Student: The target is a HipA-like kinase domain-containing protein from Aeromonas, with this sequence: MQDIQPKLLTVEPVPYHVTRIIEVMREGSTGARLCECHDGQLYVVKTLDEVTPRQLIAEWVCSHLAQAFGLMTPECRLVEGIPELMKLQGGHSFWDDDTVGFASRFHGNTMAVNMAMARATPSQLKTDILVFDVWIKNGDRTLSDLGGNVNLLFDTASAPPFVVFDHNLALLPEEEDIKIRSNHVFSGDNAGISLNDIATQDEYIERMVQAMSQLPQVIAAIPPHWREEANNQLGGGDIIDDVVMPLLGRFENHFWRWIEL

The starting binder is this nanobody: EVKLVESGGGLVQPGGSLRLSCAASGFNFGLYRMGWYRQTPGKQRDLVADILTELLINYGDSVKGRFTISRDNTKNTVYLQMNSLKPEDTAVYYCAAKAVGGREPDYWGQGTQVTVSS

The two are predicted to dock like this:
């Protein structure tokens, strides 16, 4: 009885130009920058000054996969011009002027999800986000009464009002699916939706296949120097072909075993 | 009722090309890994190629670089472009469909003969 269609992607391979660096974001561990681009809009920007090439690839790939999977996510873009602006403002970048960064659209009318909001999330959405996070091996969407790093925004202007973001710690093949589930903000709170049900699994597999079918344009738009640097750090092989694709492709094989414990 | 109907087989000279097609019906085509297998008398069926999406393709070692598999989900059809054909490519070619997560194909076509000879 699901009429939800995975969203068709529009991938924008041409970087937006950053016109102004406003501030360093105090939230999170990365030191991302709030920037204005030539379109007059605000973006949270990450570059190789703040994160690894692998983390930028994870942001780019997983933001598009989330959209194709049918989750609400901030609009993402490639951006350029930060090293030049830093020099004009008397600062330094460790990378060349043509370094491309990742940008996520900033929305000032959102708030981080707290435990009461997390508990009130509809069961289908909880399950969708949990299945997606296990699939991309994202272990960084956690929340408890002791705090956590939820990486989820509440936006009353969205339908559904929960927006997923910040996937820079996804796509790590060494992460265990069972640990991702057990630490997840929506672990154990999926009442009424059984992932052991074959029809439910088939619906998720269909969403994953359709998302994967749209991925070639996303991969083609990955800045070459991100991929080259990630490959250098990998120490042989290719980050996309030898790490990302096998990881995402496991939905065909043993992926559902994490349900059984 | 599931149907897989192969076409495009025939006789061709070494170095030639053929294009096989397989029209599918009776199942959710987009959820199946579509493939081509081949069989010579007295031997088991060998995987030639299979495809789920254009990023998720497998080829047998002996055909890699010479054969190209593709699919058109709007026409429920899978294709095998066979170039630089050799006499050892002579076989009956079968279309097959395997559900995602399955170990073996669920459905098979009747097969089409490909003969490569001088």
């Amino acid at each position: 009885m699901q009429d939800i269609q995975p969203k068709l992607l529009t991938v924008e391979p041409v970087p937006y130009h950053v016109t102004r660096i406003i501030e360093v974001m105090r939230e999170g561990s990365t030191g991302a920058r709030l920037c204005e681009c030539h379109d007059g809009q605000l973006y949270v920007v990450k570059t190789l000054d703040e994160v690894t090439p692998r983390q930028l690839i994870a942001e780019w790939v997983c933001s598009h996969l989330a959209q194709a999977f049918g989750l609400m996510t901030p609009e993402c873009r490639l951006v350029e011009g930060i090293p030049e602006l830093m020099k004009l403002q008397g600062g330094h970048s460790f990378w060349d002027d043509d370094t491309v960064g990742f940008a996520s659209r900033f929305h000032g009318n959102t708030m981080a999800v707290n435990m009461a909001m997390a508990r009130a999330t509809p069961s289908q959405l909880k399950t969708d986000i949990l299945v997606f996070d296990v699939w991309i091996k994202n272990g960084d969407r956690t929340l408890s009464d002791l705090g956590g790093n939820v990486n989820l925004l509440f936006d009353t202007a969205s339908a559904p009002p929960f927006v997923v973001f910040d996937h820079n710690l996804a796509l790590l093949p060494e992460e265990e699916d069972i640990k991702i589930r057990s630490n997840h903000v929506f672990s154990g709170d999926n009442a009424g939706i059984s992932l052991n049900d074959i029809a439910t699994q088939d619906e998720y597999i269909e969403r994953m296949v359709q998302a994967m079918s749209q991925l070639p344009q996303v991969i083609a738009a990955i800045p070459p120097h991100w991929r080259e640097e990630a490959n250098n750090q990998l120490g042989g092989g290719d980050i996309i072909d030898d790490v990302v694709m096998p990881l995402l492709g496991r939905f065909e094989n043993h992926f559902w075993r994490w349900i059984e414990l | 009722e599931v149907k897989l109907v192969e076409s495009g087989g025939g006789l061709v000279q070494p170095g030639g090309s053929l294009r096989l097609s397989c029209a599918a019906s009776g199942f959710n085509f987009g959820l199946y890994r579509m493939g081509w297998y081949r069989q010579t008398p007295g031997k088991q069926r060998d995987l030639v190629a299979d495809i789920l999406t254009e990023l998720l393709i497998n080829y047998g070692d002996s055909v890699k670089g010479r054969f190209t598999i593709s699919r058109d989900n709007t026409k429920n059809t899978v294709y095998l472009q066979m170039n630089s054909l050799k006499p050892e490519d002579t076989a009956v070619y079968y279309c097959a469909a395997k559900a995602v997560g399955g170990r073996e194909p669920d459905y098979w076509g009747q097969g089409t003969q490909v003969t490569v000879s001088s």

How does it sit on the target?

Tutor: Every structure and outcome here comes from computation, with no affinity measured. Numbering is sequential along each chain, not an antibody scheme. The binder's CDR2 loop lays L52, T53, E54, L55 and L56 on a largely hydrophobic, helical surface that includes target V209, M212, L215, P216 and F251. In CDR1, L31 rests against target E206, and R33 forms a salt bridge with target E252. In CDR3, V100 meets target I205, F251 and E252, while G101 hydrogen-bonds to the backbone of E252.

Student: What happens with R33N in CDR1?

Tutor: It is computed to be neutral, so the starting design remains the current lead. The salt bridge to target E252 becomes a hydrogen bond, and binder T53 loses contact with target S213. Asparagine's polar amide may make up for the missing charge.

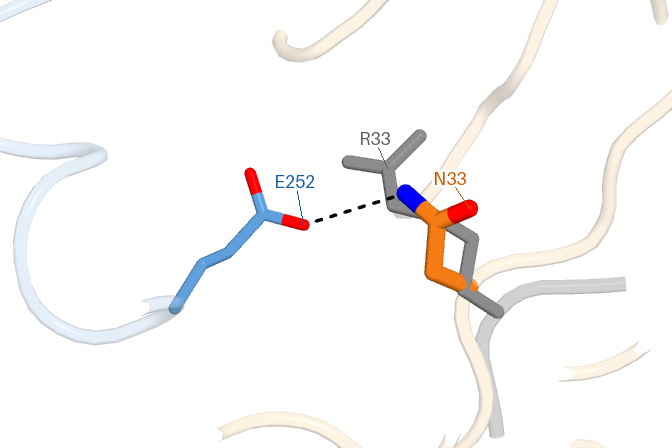
R33N beside target E252, with the old side chain in gray, the new one in orange and the target in blue. Dashes in these pictures mark polar contacts in a single prediction; the text goes by what most predictions agree on, which may be fewer bonds.

Student: And G101D in CDR3?

Tutor: The prediction is essentially unchanged, and glycine stays. The backbone hydrogen bond to target E252 disappears, the aspartate sits near the similarly charged target D202, and binder L56 leaves target F251. These changes look costly, so the contacts don't explain the tie.

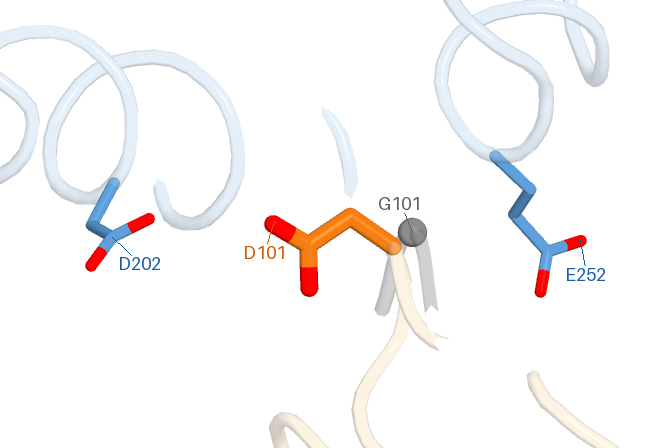
G101D with target D202 and E252.

Student: How does G30I in CDR1 fare?

Tutor: It is computed to be favorable and becomes the current lead. Glycine only grazes target V209, whereas isoleucine lies against target E206 and Q210. Binder L31 also gains target I205, though L56 loses target F251. The added side chain probably helps by covering the carbon stems of those polar helix residues.

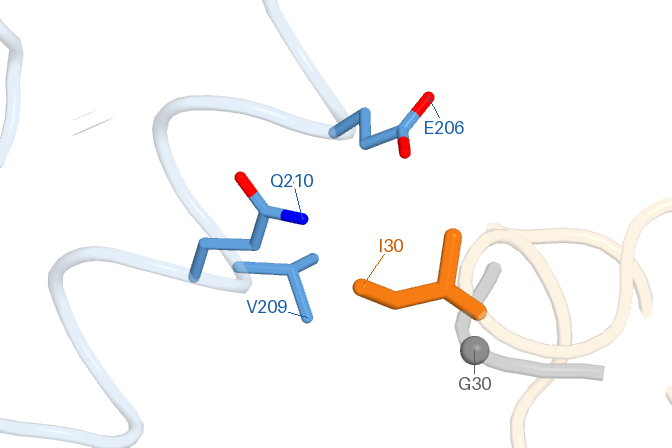
G30I with target E206, V209 and Q210.

Student: What about L55F in CDR2?

Tutor: That substitution is computed to be unfavorable, so leucine stays. Both side chains touch target L215, P216, I219 and M245. The contacts alone give no reason, but a rigid ring may fit this hydrophobic patch less well.

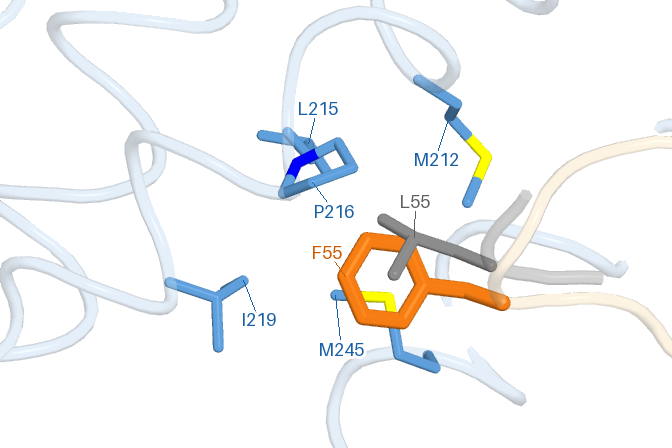
L55F with target M212, L215, P216, I219 and M245.

Student: What does G102A do in CDR3?

Tutor: It comes out level with the current lead and is not kept. Glycine brushes target E252, while alanine makes no lasting contact. Binder L56 regains target F251 without evident benefit.

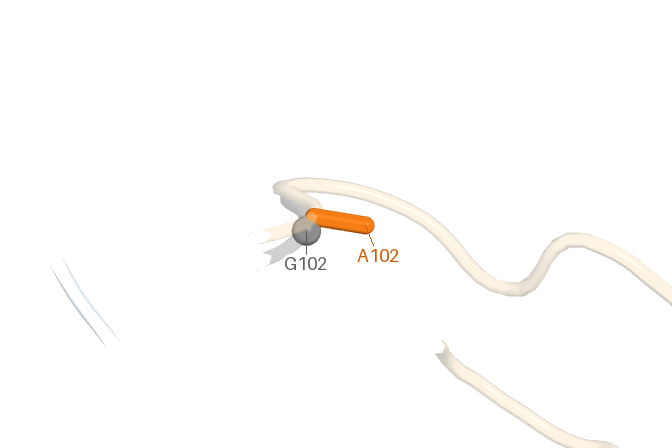
G102A, with no target residue close enough to draw.

Student: And G102H at the same position?

Tutor: This too is computed to be neutral and is set aside. Histidine gives up the light touch on target E252 and finds no stable partner, while binder L56 again reaches target F251. The side chain here seems to contribute little.

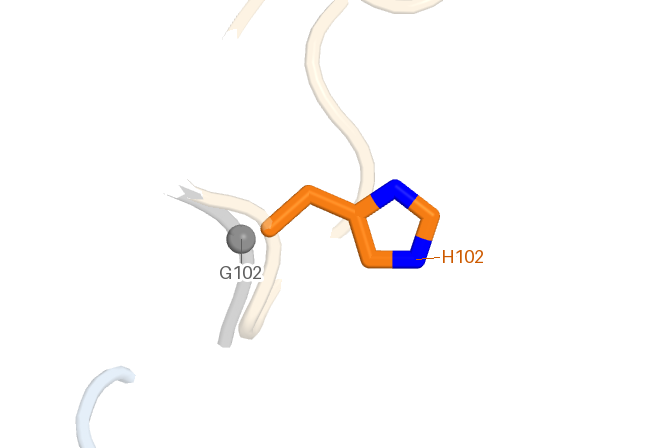
G102H, with no target residue near enough to show.

Student: How about N28K in CDR1?

Tutor: The variant is computed to be favorable, making N28K/G30I the current lead. Asparagine hardly reaches target E206, but lysine forms salt bridges with both E206 and target D3. Binder T53 also picks up target M212, and L56 picks up target F251. A long, positive side chain plausibly suits the acidic spot between the helix and the target's N-terminal loop.

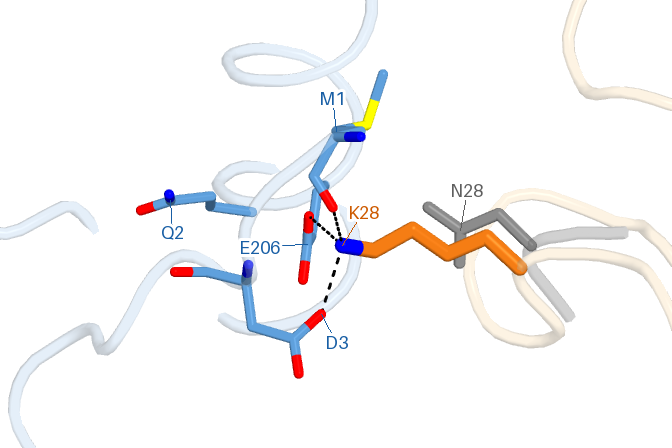
N28K with target M1, Q2, D3 and E206.

Student: What comes of A99K in CDR3?

Tutor: It is computed to be strongly favorable, and the current lead is now N28K/G30I/A99K. Alanine has no consistent partner, whereas lysine makes a salt bridge with target D202. That new charge pair probably accounts for the gain, which comes even as binder L56 lets go of target F251.

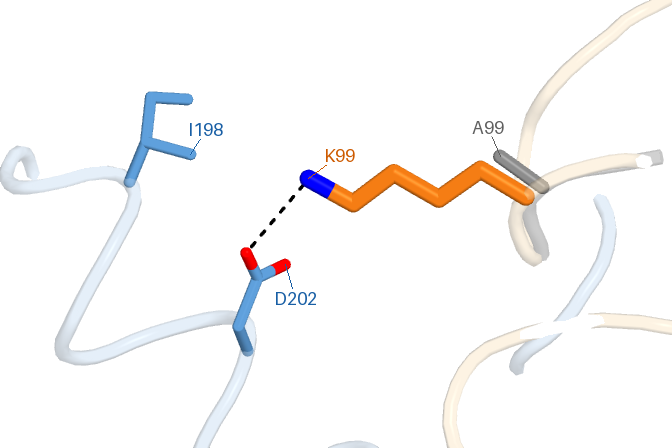
A99K with target I198 and D202.

Student: What is the result of E54P in CDR2?

Tutor: Proline is computed to be unfavorable there and is dropped. Glutamate rests against target P216, while proline only skims P216 and target S213. Looser packing may be the cause, and proline could also constrain the loop.

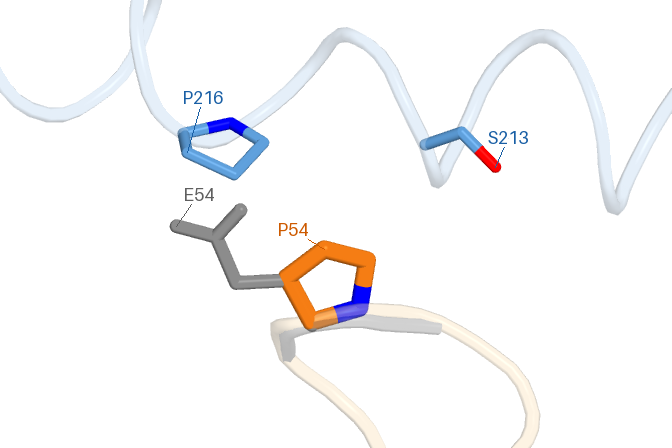
E54P with target S213 and P216.

Student: Back in CDR1, how does R33F compare?

Tutor: It is computed to be unfavorable by a large margin, so arginine stays. The ring lies against target E252 but cannot replace the salt bridge. Binder K28 also loses its bridge to target D3, and binder L52 and T53 come away from target E252 and M212, respectively. Since asparagine is tolerated in the starting design, the likely need is a polar partner for E252, not necessarily a charged one.

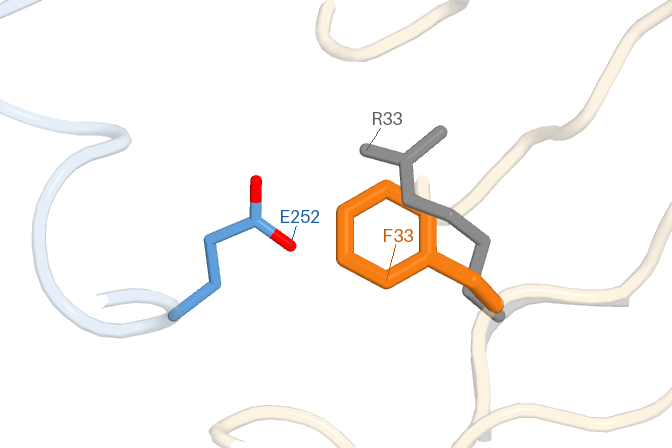
R33F beside target E252.

Student: And I30F in the same loop?

Tutor: This is computed to be strongly unfavorable, and isoleucine is retained. In the current lead, I30 spans target E206, V209 and Q210, but phenylalanine keeps only E206. It seems that glycine leaves this space unfilled, while the ring is too bulky or flat to settle into it.

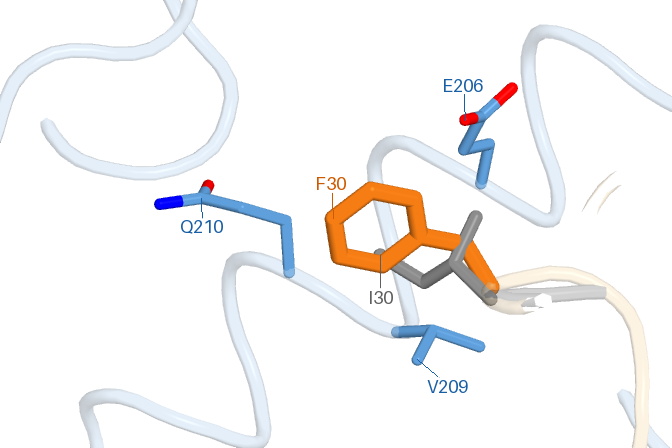
I30F with target E206, V209 and Q210.

Student: Where does V100H in CDR3 rank?

Tutor: Below the current lead, as it is computed to be unfavorable. Histidine keeps valine's contacts with target I205 and E252 and adds a hydrogen bond to target D202, but loses target F251. Binder L56 gains target G249. Nonpolar packing on F251 may be worth more than these additions.

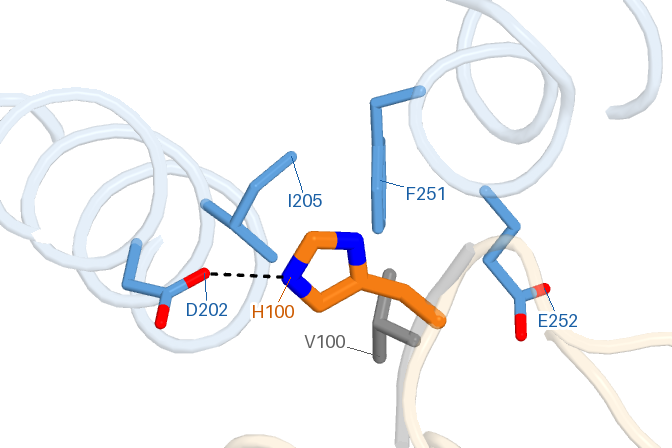
V100H with target D202, I205, F251 and E252.

Student: What happens with E54I in CDR2?

Tutor: The substitution is computed to be unfavorable, leaving glutamate in place. Contact with target P216 dwindles to a light touch, and binder T53 loses target M212. Like proline, isoleucine may lack the reach of glutamate's long, unbranched side chain.

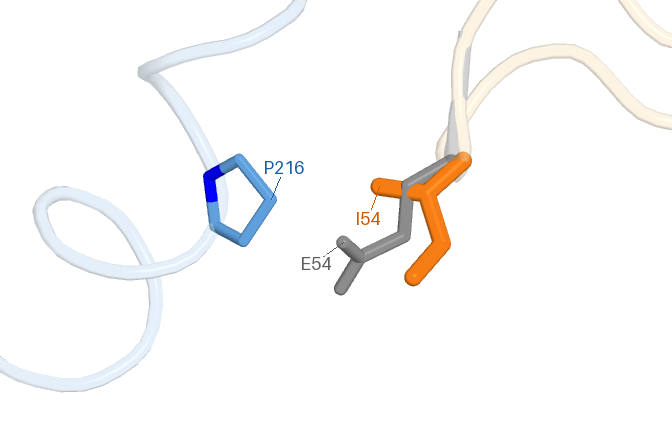
E54I beside target P216.

Student: How does K99R in CDR3 do?

Tutor: Arginine is computed to be unfavorable, so lysine stays. Both form a salt bridge with target D202, so the contacts don't account for the difference. Perhaps lysine's compact charged tip fits better than the broad guanidinium group.

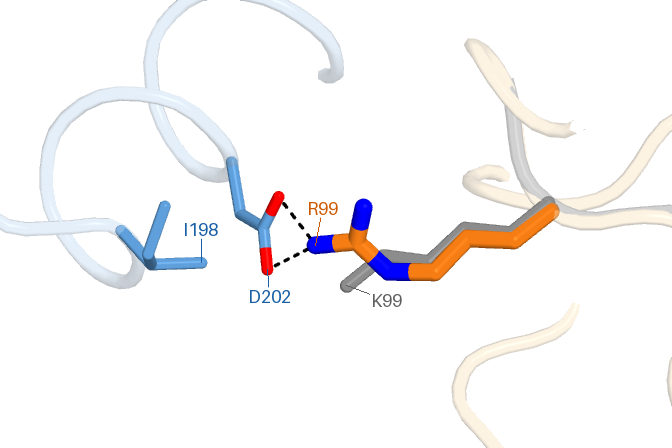
K99R with target I198 and D202.

Student: And L31I in CDR1?

Tutor: No real change is computed, and the current lead stands. Both isomers lie against target D202, I205 and E206, which may explain the tie, although binder K28 loses its salt bridge to target D3.

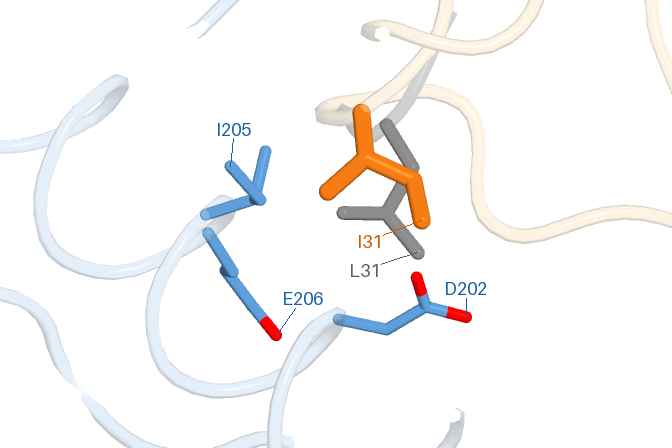
L31I with target D202, I205 and E206.

Student: What does the CDR2 substitution L55F do in this current lead?

Tutor: Once more it is computed to be unfavorable and is not kept. Leucine here touches target L215, P216 and M245. Phenylalanine adds target I219, and binder L56 gains target G249, so lost contacts are not the explanation. The same outcome in both backgrounds suggests that the patch prefers leucine's shape.

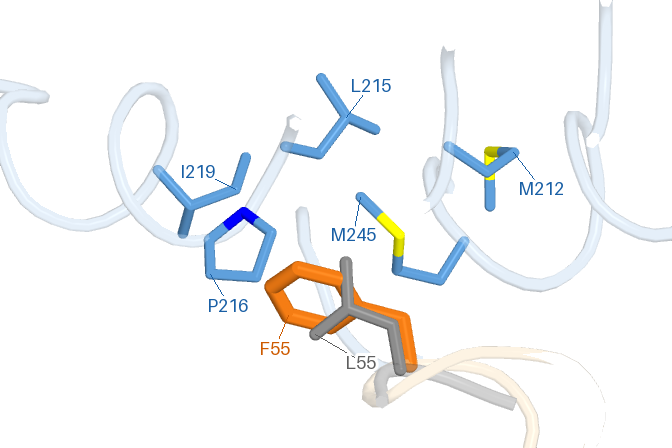
L55F among target M212, L215, P216, I219 and M245.

Student: Which design is best overall?

Tutor: N28K/G30I/A99K, which is computed to be far more favorable than the start and has a confidently predicted interface. Its sequence is: EVKLVESGGGLVQPGGSLRLSCAASGFKFILYRMGWYRQTPGKQRDLVADILTELLINYGDSVKGRFTISRDNTKNTVYLQMNSLKPEDTAVYYCAAKKVGGREPDYWGQGTQVTVSS

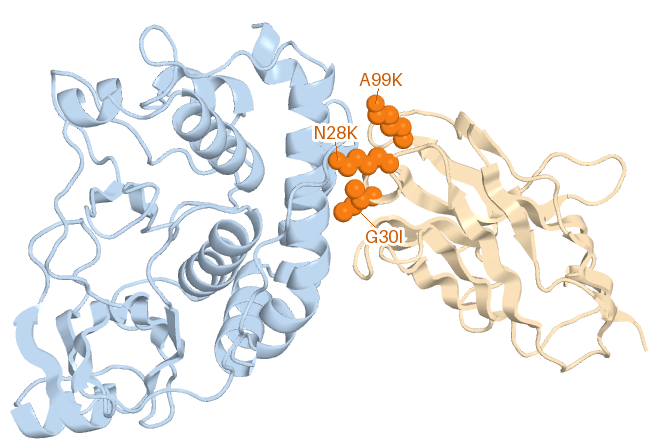
The whole final complex, with the target in pale blue, the binder in pale orange and the side chains of N28K/G30I/A99K as orange spheres.

Student: So what does this target want from a binder?

Tutor: The predictions favor partners for its acidic residues: lysine at binder position 99 for target D202, lysine at 28 for target D3 and E206, and arginine at 33 for target E252, where asparagine also appears to serve. They also favor aliphatic side chains against the helices, with isoleucine at 30, leucine or isoleucine at 31, leucine at 55 and valine at 100, alongside glutamate at 54 against target P216. Binder L52, T53 and L56 complete the packing, though no variant tests them, and the substitutions at 101 and 102 make little difference.

The predictions disfavor phenylalanine at 55 and especially at 30 or 33, histidine at 100, proline or isoleucine at 54, and arginine in place of lysine at 99. On this surface, matching charge and shape appears to count for more than adding bulk.